Client: The target is a DUF2384 domain-containing protein from Rhizobium, possibly just one domain of it: MTAAADRLGISRQALHKRAKTGSALALMQGTELVLPLAQWVSTEKSLTWIDGLPKVIKLFKTAGGWSALQFLIEQDPNLGTTPRLALIDGRVDDVVSAAEAYLGIEGEA

The starting design is a 71-residue minibinder: PTLREILERAEGPANVFIEFEGDRIRARVVYRRGGRPRERTVEVSEEEVLELVERIDGSPHPYFLRLRRSQ

Predicted starting complex, target first:
């Protein structure tokens, strides 16, 4: 792990552990693993993982990781904010409900 | 060109890959311009990475940490 990554609070061990356990959204680019930055929040000059993310990620198993990312960062009318910000606010159940609406029931009330 | 300049010129969402190399941080930007795929790599600061994360919710561009074996 590099010095810059350490200063930002990014741990190679944590990245690998979360990717292996399905606790982080990880995508493949060719043979390399990429992790959306939307999974972190900036706190006091470092990055911390957003709580509640594994529950949301599991809902996107079929739709895929790109759809999960898009959902997380776009304004959601059912939440009045982005799902990412709602998760940061602790509204995990609200976000799960919004994800279900997004995935196969878009346009349902 | 700066990261901001590249993203301002992109047609639609650009993919931004953050790579760490020692004390240096690079942003590899994959985007479309003039209907063609393009790629640029620029150096960014730690502060710029934090700012990207803070502004993700208002950005059309997805940002990624790219994990390499040597990182």
């Amino acid at each position: 792990m590099t010095a810059a990554a350490d200063r930002l609070g990014i741990s190679r061990q944590a990245l690998h552990k979360r990717a292996k356990t399905g606790s982080a959204l990880a995508l493949m680019q060719g043979t390399e693993l990429v992790l959306p930055l939307a999974q972190w929040v900036s706190t006091e000059k470092s990055l911390t993982w957003i709580d509640g993310l594994p529950k949301v990620i599991k809902l996107f198993k079929t739709a895929g990781g790109w759809s999960a990312l898009q959902f997380l960062i776009e304004q959601d009318p059912n939440l009045g904010t982005t799902p990412r910000l709602a998760l940061i606010d602790g509204r995990v159940d609200d976000v799960v409900s919004a994800a279900e609406a997004y995935l196969g029931i878009e346009g349902e009330a | 060109p700066t990261l901001r300049e590249i993203l301002e010129r992109a047609e639609g969402p650009a993919n931004v890959f953050i790579e760490f190399e020692g004390d240096r941080i690079r942003a590899r930007v994959v985007y479309r311009r003039g209907g063609r795929p393009r790629e640029r790599t620029v150096e960014v600061s730690e502060e710029e990475v934090l700012e990207l994360v803070e502004r993700i919710d208002g950005s059309p561009h997805p940002y990624f940490l790219r994990l390499r074996r040597s990182q």

Where do they meet?

Consultant: The binder's fourth strand pairs with the target's strand from L33 to L37. Its second helix lies across target L8, L37 and L47 and reaches R84, while binder F20 and the following loop meet the target's N-terminal helix. All structures and outcomes here are computed, reflecting how a model judges each variant's interface rather than any measurement.

Client: Take I56→F. This isoleucine in the second helix rests against target L37, A38 and R84.

Consultant: The variant ranks worse than the start, which remains the working design. F56 keeps target A38 and R84 and reaches I73, but leaves L37, and binder D57 loses its hydrogen bond to target T82. The ring probably fits this spot less neatly than a branched aliphatic side chain.

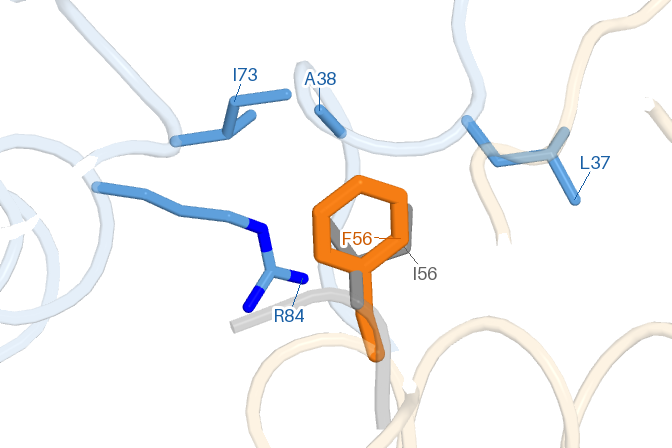
I56→F near target L37, A38, I73 and R84, with the old side chain gray, the new one orange and target residues blue. These views use one predicted model apiece and draw its polar contacts as dashes; the text counts only contacts that most of the models share.

Client: What about V53→Y? The valine sits among target L37, V41 and L47, with a backbone hydrogen bond to R84.

Consultant: It is predicted to bind far more weakly, so the valine stays. No reliable placement of the binder emerges. Tyrosine is presumably too bulky for a hydrophobic niche that accommodates valine.

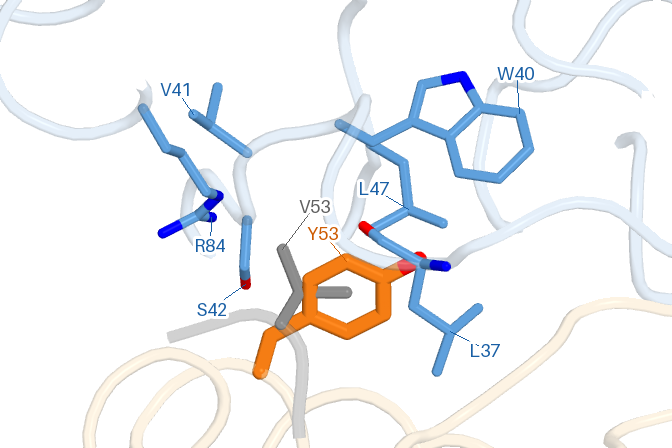
V53→Y with target L37, W40, V41, S42, L47 and R84.

Client: On the fourth strand, F64 contacts target V34, L35, P36, W66 and L69. How does F64→N fare?

Consultant: It underperforms badly in silico and is dropped. The model cannot settle on a complex, so new contacts are unknown. A small polar amide would likely leave much of that nonpolar patch uncovered.

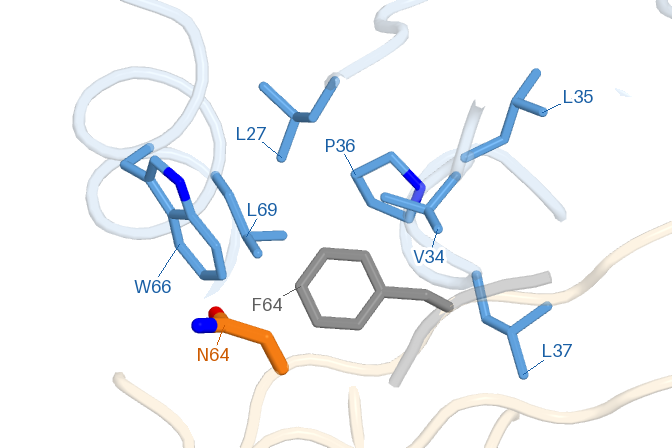
F64→N overlaid on the working design's pose, near target V34, L35, P36, W66 and L69.

Client: And F64→K, putting a longer side chain against the same patch?

Consultant: That also ranks far worse, again without a trustworthy pose, and F64 is retained. Lysine has a hydrocarbon stem, but it probably cannot replace a broad ring, and its charge would be costly to bury.

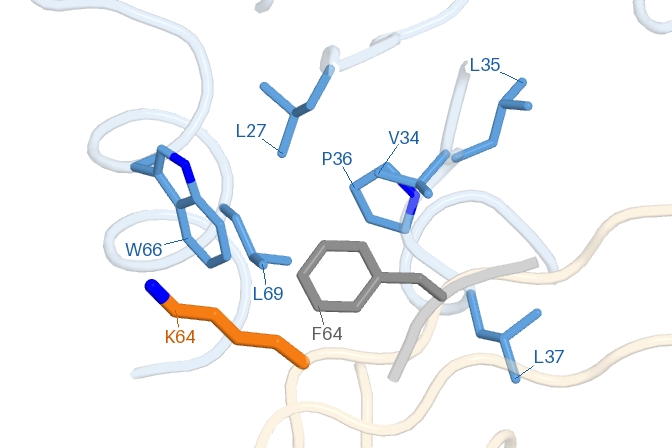
F64→K overlaid on the working design's pose, near target V34, L35, P36, W66 and L69.

Client: Next door is L65→K. The leucine touches target L15 and W40, and its backbone pairs with target L35.

Consultant: Predicted binding is much weaker, so the swap is discarded. How the chains would meet becomes uncertain. Lysine could in principle make the same backbone bond, which suggests the trouble is a charge among hydrophobic neighbors.

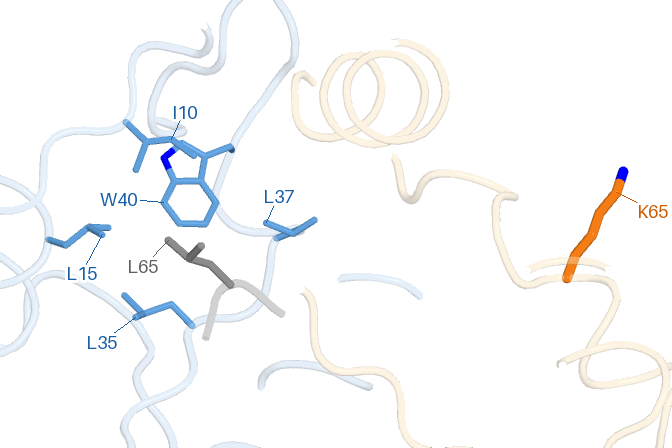
L65→K overlaid on the working design's pose, near target I10, L15, L35, L37 and W40.

Client: S59 lies in a binder loop and has no lasting contact with the target. What does S59→G do?

Consultant: It ranks worse, and serine stays. Glycine makes no steady contact either, but binder L52 picks up target L37 while binder D57 loses its hydrogen bond to target T82. Glycine may loosen the link between helix and strand, though the contacts don't establish a cause.

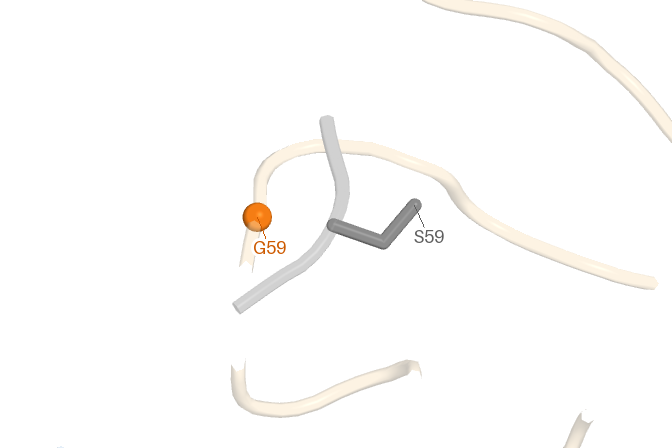
S59→G, with no target residue close enough to draw.

Client: Consider F20→Y. This ring on the first strand lies against target T2, A4, A5, L8 and I10.

Consultant: The ranking is about level, and the working design is unchanged. Y20 contacts target A4, R7 and L8, while binder G22 loses its backbone bonds to target A3 and A4. This edge of the interface seems able to rearrange around a hydroxyl at little cost.

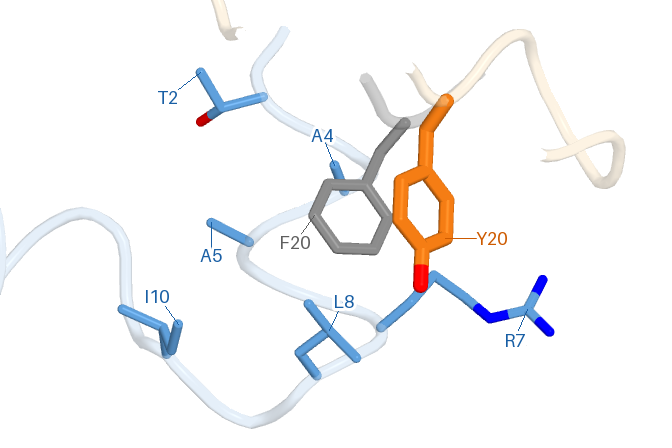
F20→Y with target T2, A4, A5, R7, L8 and I10.

Client: Now G22→D, I56→P and F64→L together. G22 makes backbone bonds to target T2, A3 and A4, I56 touches target L37, A38 and R84, and F64 covers the patch around target W66.

Consultant: The combination is predicted to bind far more weakly and is set aside. It yields no dependable pose, and no single swap can be blamed. Aspartate could strain a glycine turn, proline could disrupt the helix, and leucine offers less surface than phenylalanine.

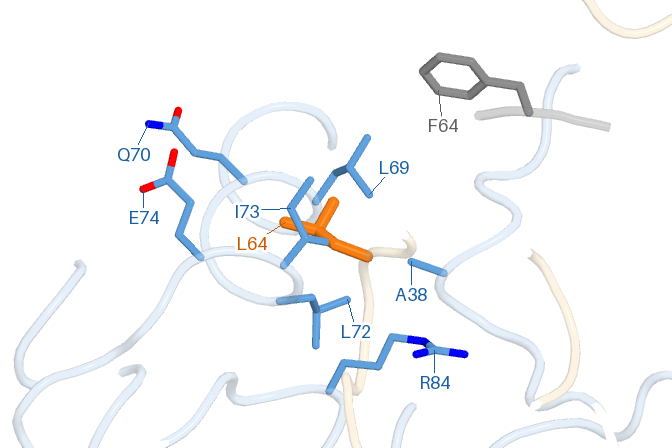
F64→L from the combined variant, overlaid on the working design's pose, with target A38, L69, I73 and R84 among the residues shown.

Client: In the second helix, E46 forms a salt bridge with target R7 and also touches L8. What happens with E46→A?

Consultant: This variant outperforms the start in silico and becomes the working design. A46 touches only target L8. Binder L50 gains a backbone hydrogen bond to target S42, binder V53 also meets S42, and binder R69 meets target M28, although binder F17 loses its contacts. An exposed salt bridge often contributes little, and the small, helix-friendly alanine may let the helix settle more favorably.

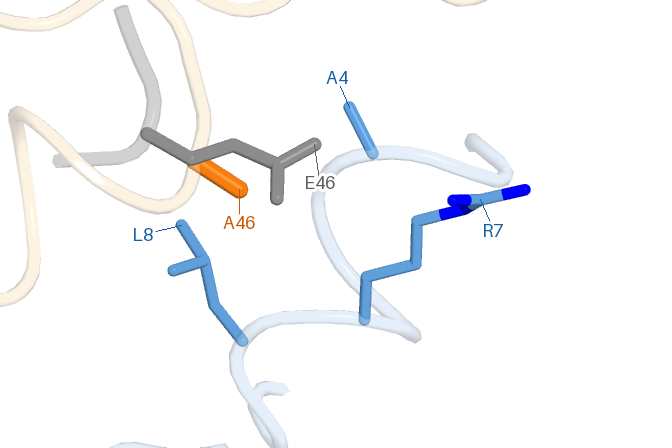
E46→A with target A4, R7 and L8.

Client: Then take V53→F, D57→E and R69→Y. V53 now touches target L37, V41, S42 and L47. D57 has a salt bridge to target R84 and touches L85, while R69 contacts target M28 and pairs its backbone with T31.

Consultant: It ranks far worse, and none of these swaps is kept. F53 trades target V41 for W40, E57 loses the salt bridge, and Y69 only grazes target R12. Binder L50's bond to target S42 goes too. Crowding at position 53 would agree with the earlier tyrosine result, but the other swaps could contribute as well.

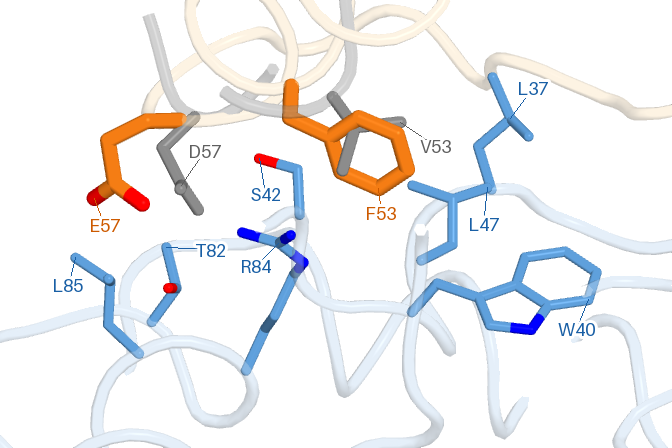
V53→F and D57→E with target L37, W40, S42, L47, T82, R84 and L85.

Client: What about P62→Q, early in the fourth strand? The proline makes no consistent target contact.

Consultant: The variant is predicted to bind more tightly, so Q62 joins A46 in the working design. Glutamine just brushes target L69 and I73, and binder L65 loses a contact with target I10. Such light touches explain little. Replacing proline restores a backbone NH and may let the strand adopt a better shape.

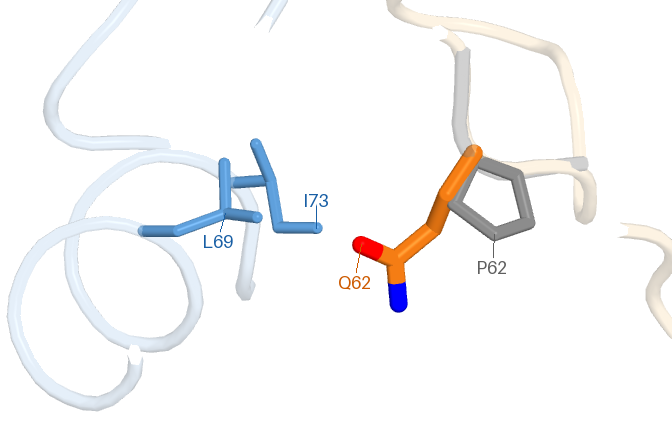
P62→Q with target L69 and I73.

Client: Its neighbor Y63 lies against target L37 and pairs with it through the backbone. How does Y63→F compare?

Consultant: It comes out about even, and tyrosine stays. F63 preserves both interactions, so the hydroxyl appears dispensable. Elsewhere, binder V53 slips off target S42, and binder D57 packs less against target R84.

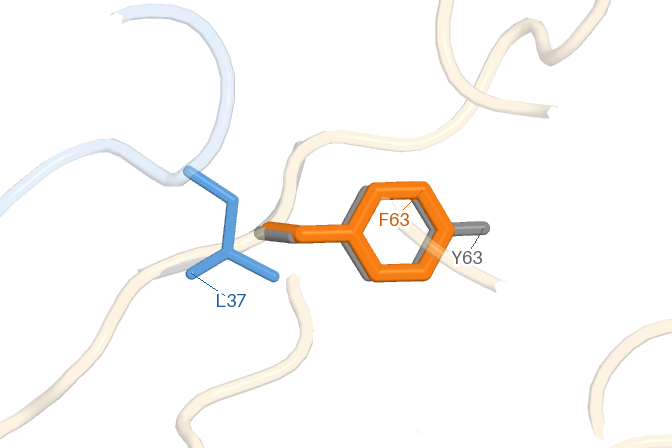
Y63→F beside target L37.

Client: Suppose Y63→F comes with E8→A and L67→R. Y63 is still on target L37, and E8, in the binder's first helix, has no steady contact. L67 touches target L33 and L35 and pairs its backbone with L33.

Consultant: That set underperforms in silico and is not carried forward. A8 remains clear of the target, and F63 holds on to target L37. R67 merely skims target E32 and L33, losing the backbone pairing, while binder R66 loses its salt bridge to target E32. Since Y63→F alone is neutral, the arginine is the likeliest cause, though E8→A is never tested separately.

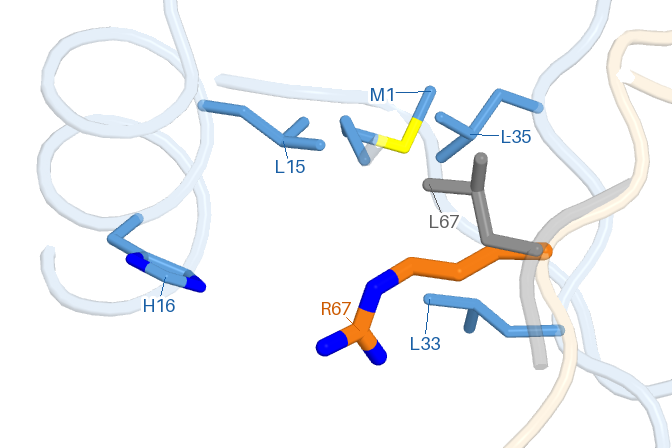
L67→R with target M1, L15, H16, L33 and L35.

Client: Also in the first helix is I6→V. That isoleucine has no regular contact with the target.

Consultant: The ranking hardly moves, so I6 remains. Valine stays away from the target too, and trimming a methylene there apparently leaves the binding face undisturbed.

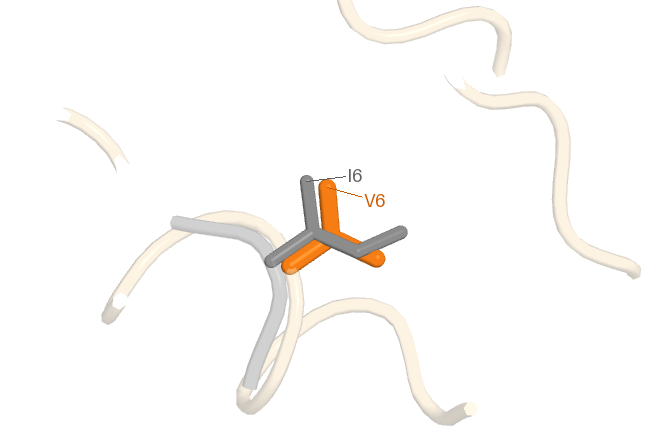
I6→V, with no target residue near enough to show.

Client: How about R40→A, R69→P and S70→N? R40 on the third strand and S70 in the tail make no steady contacts, and R69 lightly touches target M28 and T31.

Consultant: Together they rank better, and all three enter the working design. P69 rests against target T31, while A40 and N70 make no lasting contact. Proline may steady the tail as it leaves the paired strand, but the gain belongs to the group, since no variant separates these swaps.

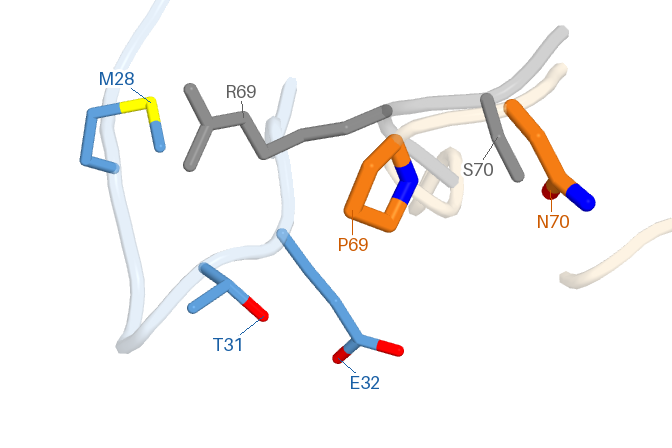
R69→P and S70→N with target M28, T31 and E32.

Client: Now Q62→W, L67→Y and P69→H. At this point Q62 contacts target I73, L67 touches target L33 and L35 while pairing with L33, and P69 lies on target T31.

Consultant: The prediction is for weaker binding, so the working design stands. W62 spreads over target W66, L69 and I73. Y67 keeps the backbone pairing, but its ring meets target R12 and L15 instead of L33 and L35. H69 leaves target T31 and barely reaches R12, and binder Q71 loses its backbone bond to R12. Disturbing the strand's end and tail may outweigh whatever tryptophan adds, though the effects cannot be separated.

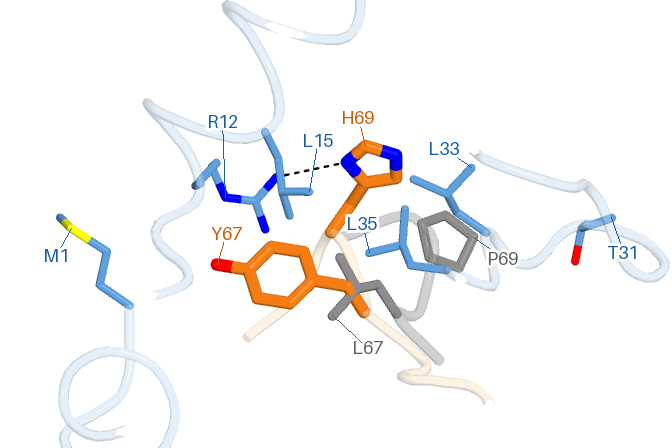
L67→Y and P69→H with target M1, R12, L15, T31, L33 and L35.

Client: And D23→A? In the working design, this loop residue has a backbone hydrogen bond to target R7.

Consultant: Predicted binding is essentially unchanged, and aspartate is kept. A23 makes the same bond, which suggests the carboxylate adds little here.

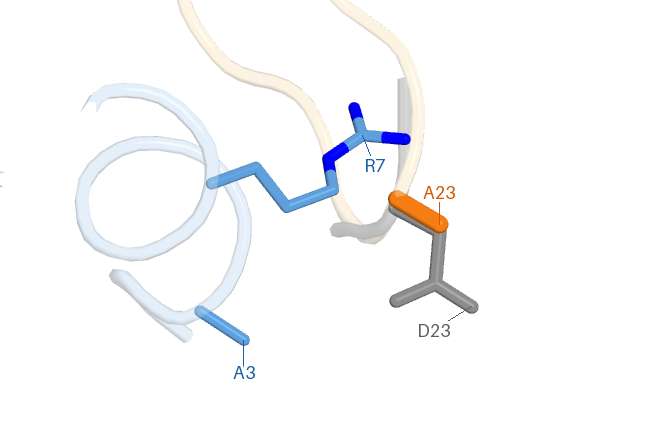
D23→A with target A3 and R7.

Client: Which design is best overall?

Consultant: The one carrying R40→A, E46→A, P62→Q, R69→P and S70→N. It ranks far better than the start, and its interface is confidently predicted.

Its sequence is: PTLREILERAEGPANVFIEFEGDRIRARVVYRRGGRPREATVEVSAEEVLELVERIDGSPHQYFLRLRPNQ

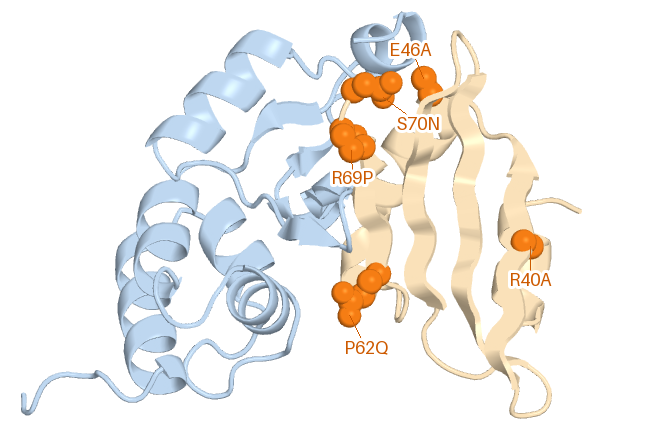
The final complex, with the target pale blue, the binder pale orange and side chains that differ from the start as orange spheres.

Client: So what does this target want from a binder?

Consultant: The predictions favor a strand whose backbone pairs with target L33, L35 and L37 through binder positions 67, 65 and 63. Its side chains should be largely hydrophobic: phenylalanine at 64 for the patch around target P36 and W66, leucine at 65 against target W40, and probably leucine at 67. Either tyrosine or phenylalanine serves at 63, and R66 supplies a salt bridge to target E32.

On the helix, they favor aliphatic side chains of modest size, with valine at 53 and isoleucine at 56 around target L37. Binder L50 covers target L8 and L47, and D57 pairs with target R84. At the margins, alanine is preferred to glutamate at 46 and glutamine to proline at 62, an aromatic ring sits well at 20, and proline at 69 works as part of its group. Acidic partners for target R7 appear unnecessary.

The predictions argue against aromatic bulk at 53 or 56, polar or charged side chains at 64, lysine at 65, and glycine at 59.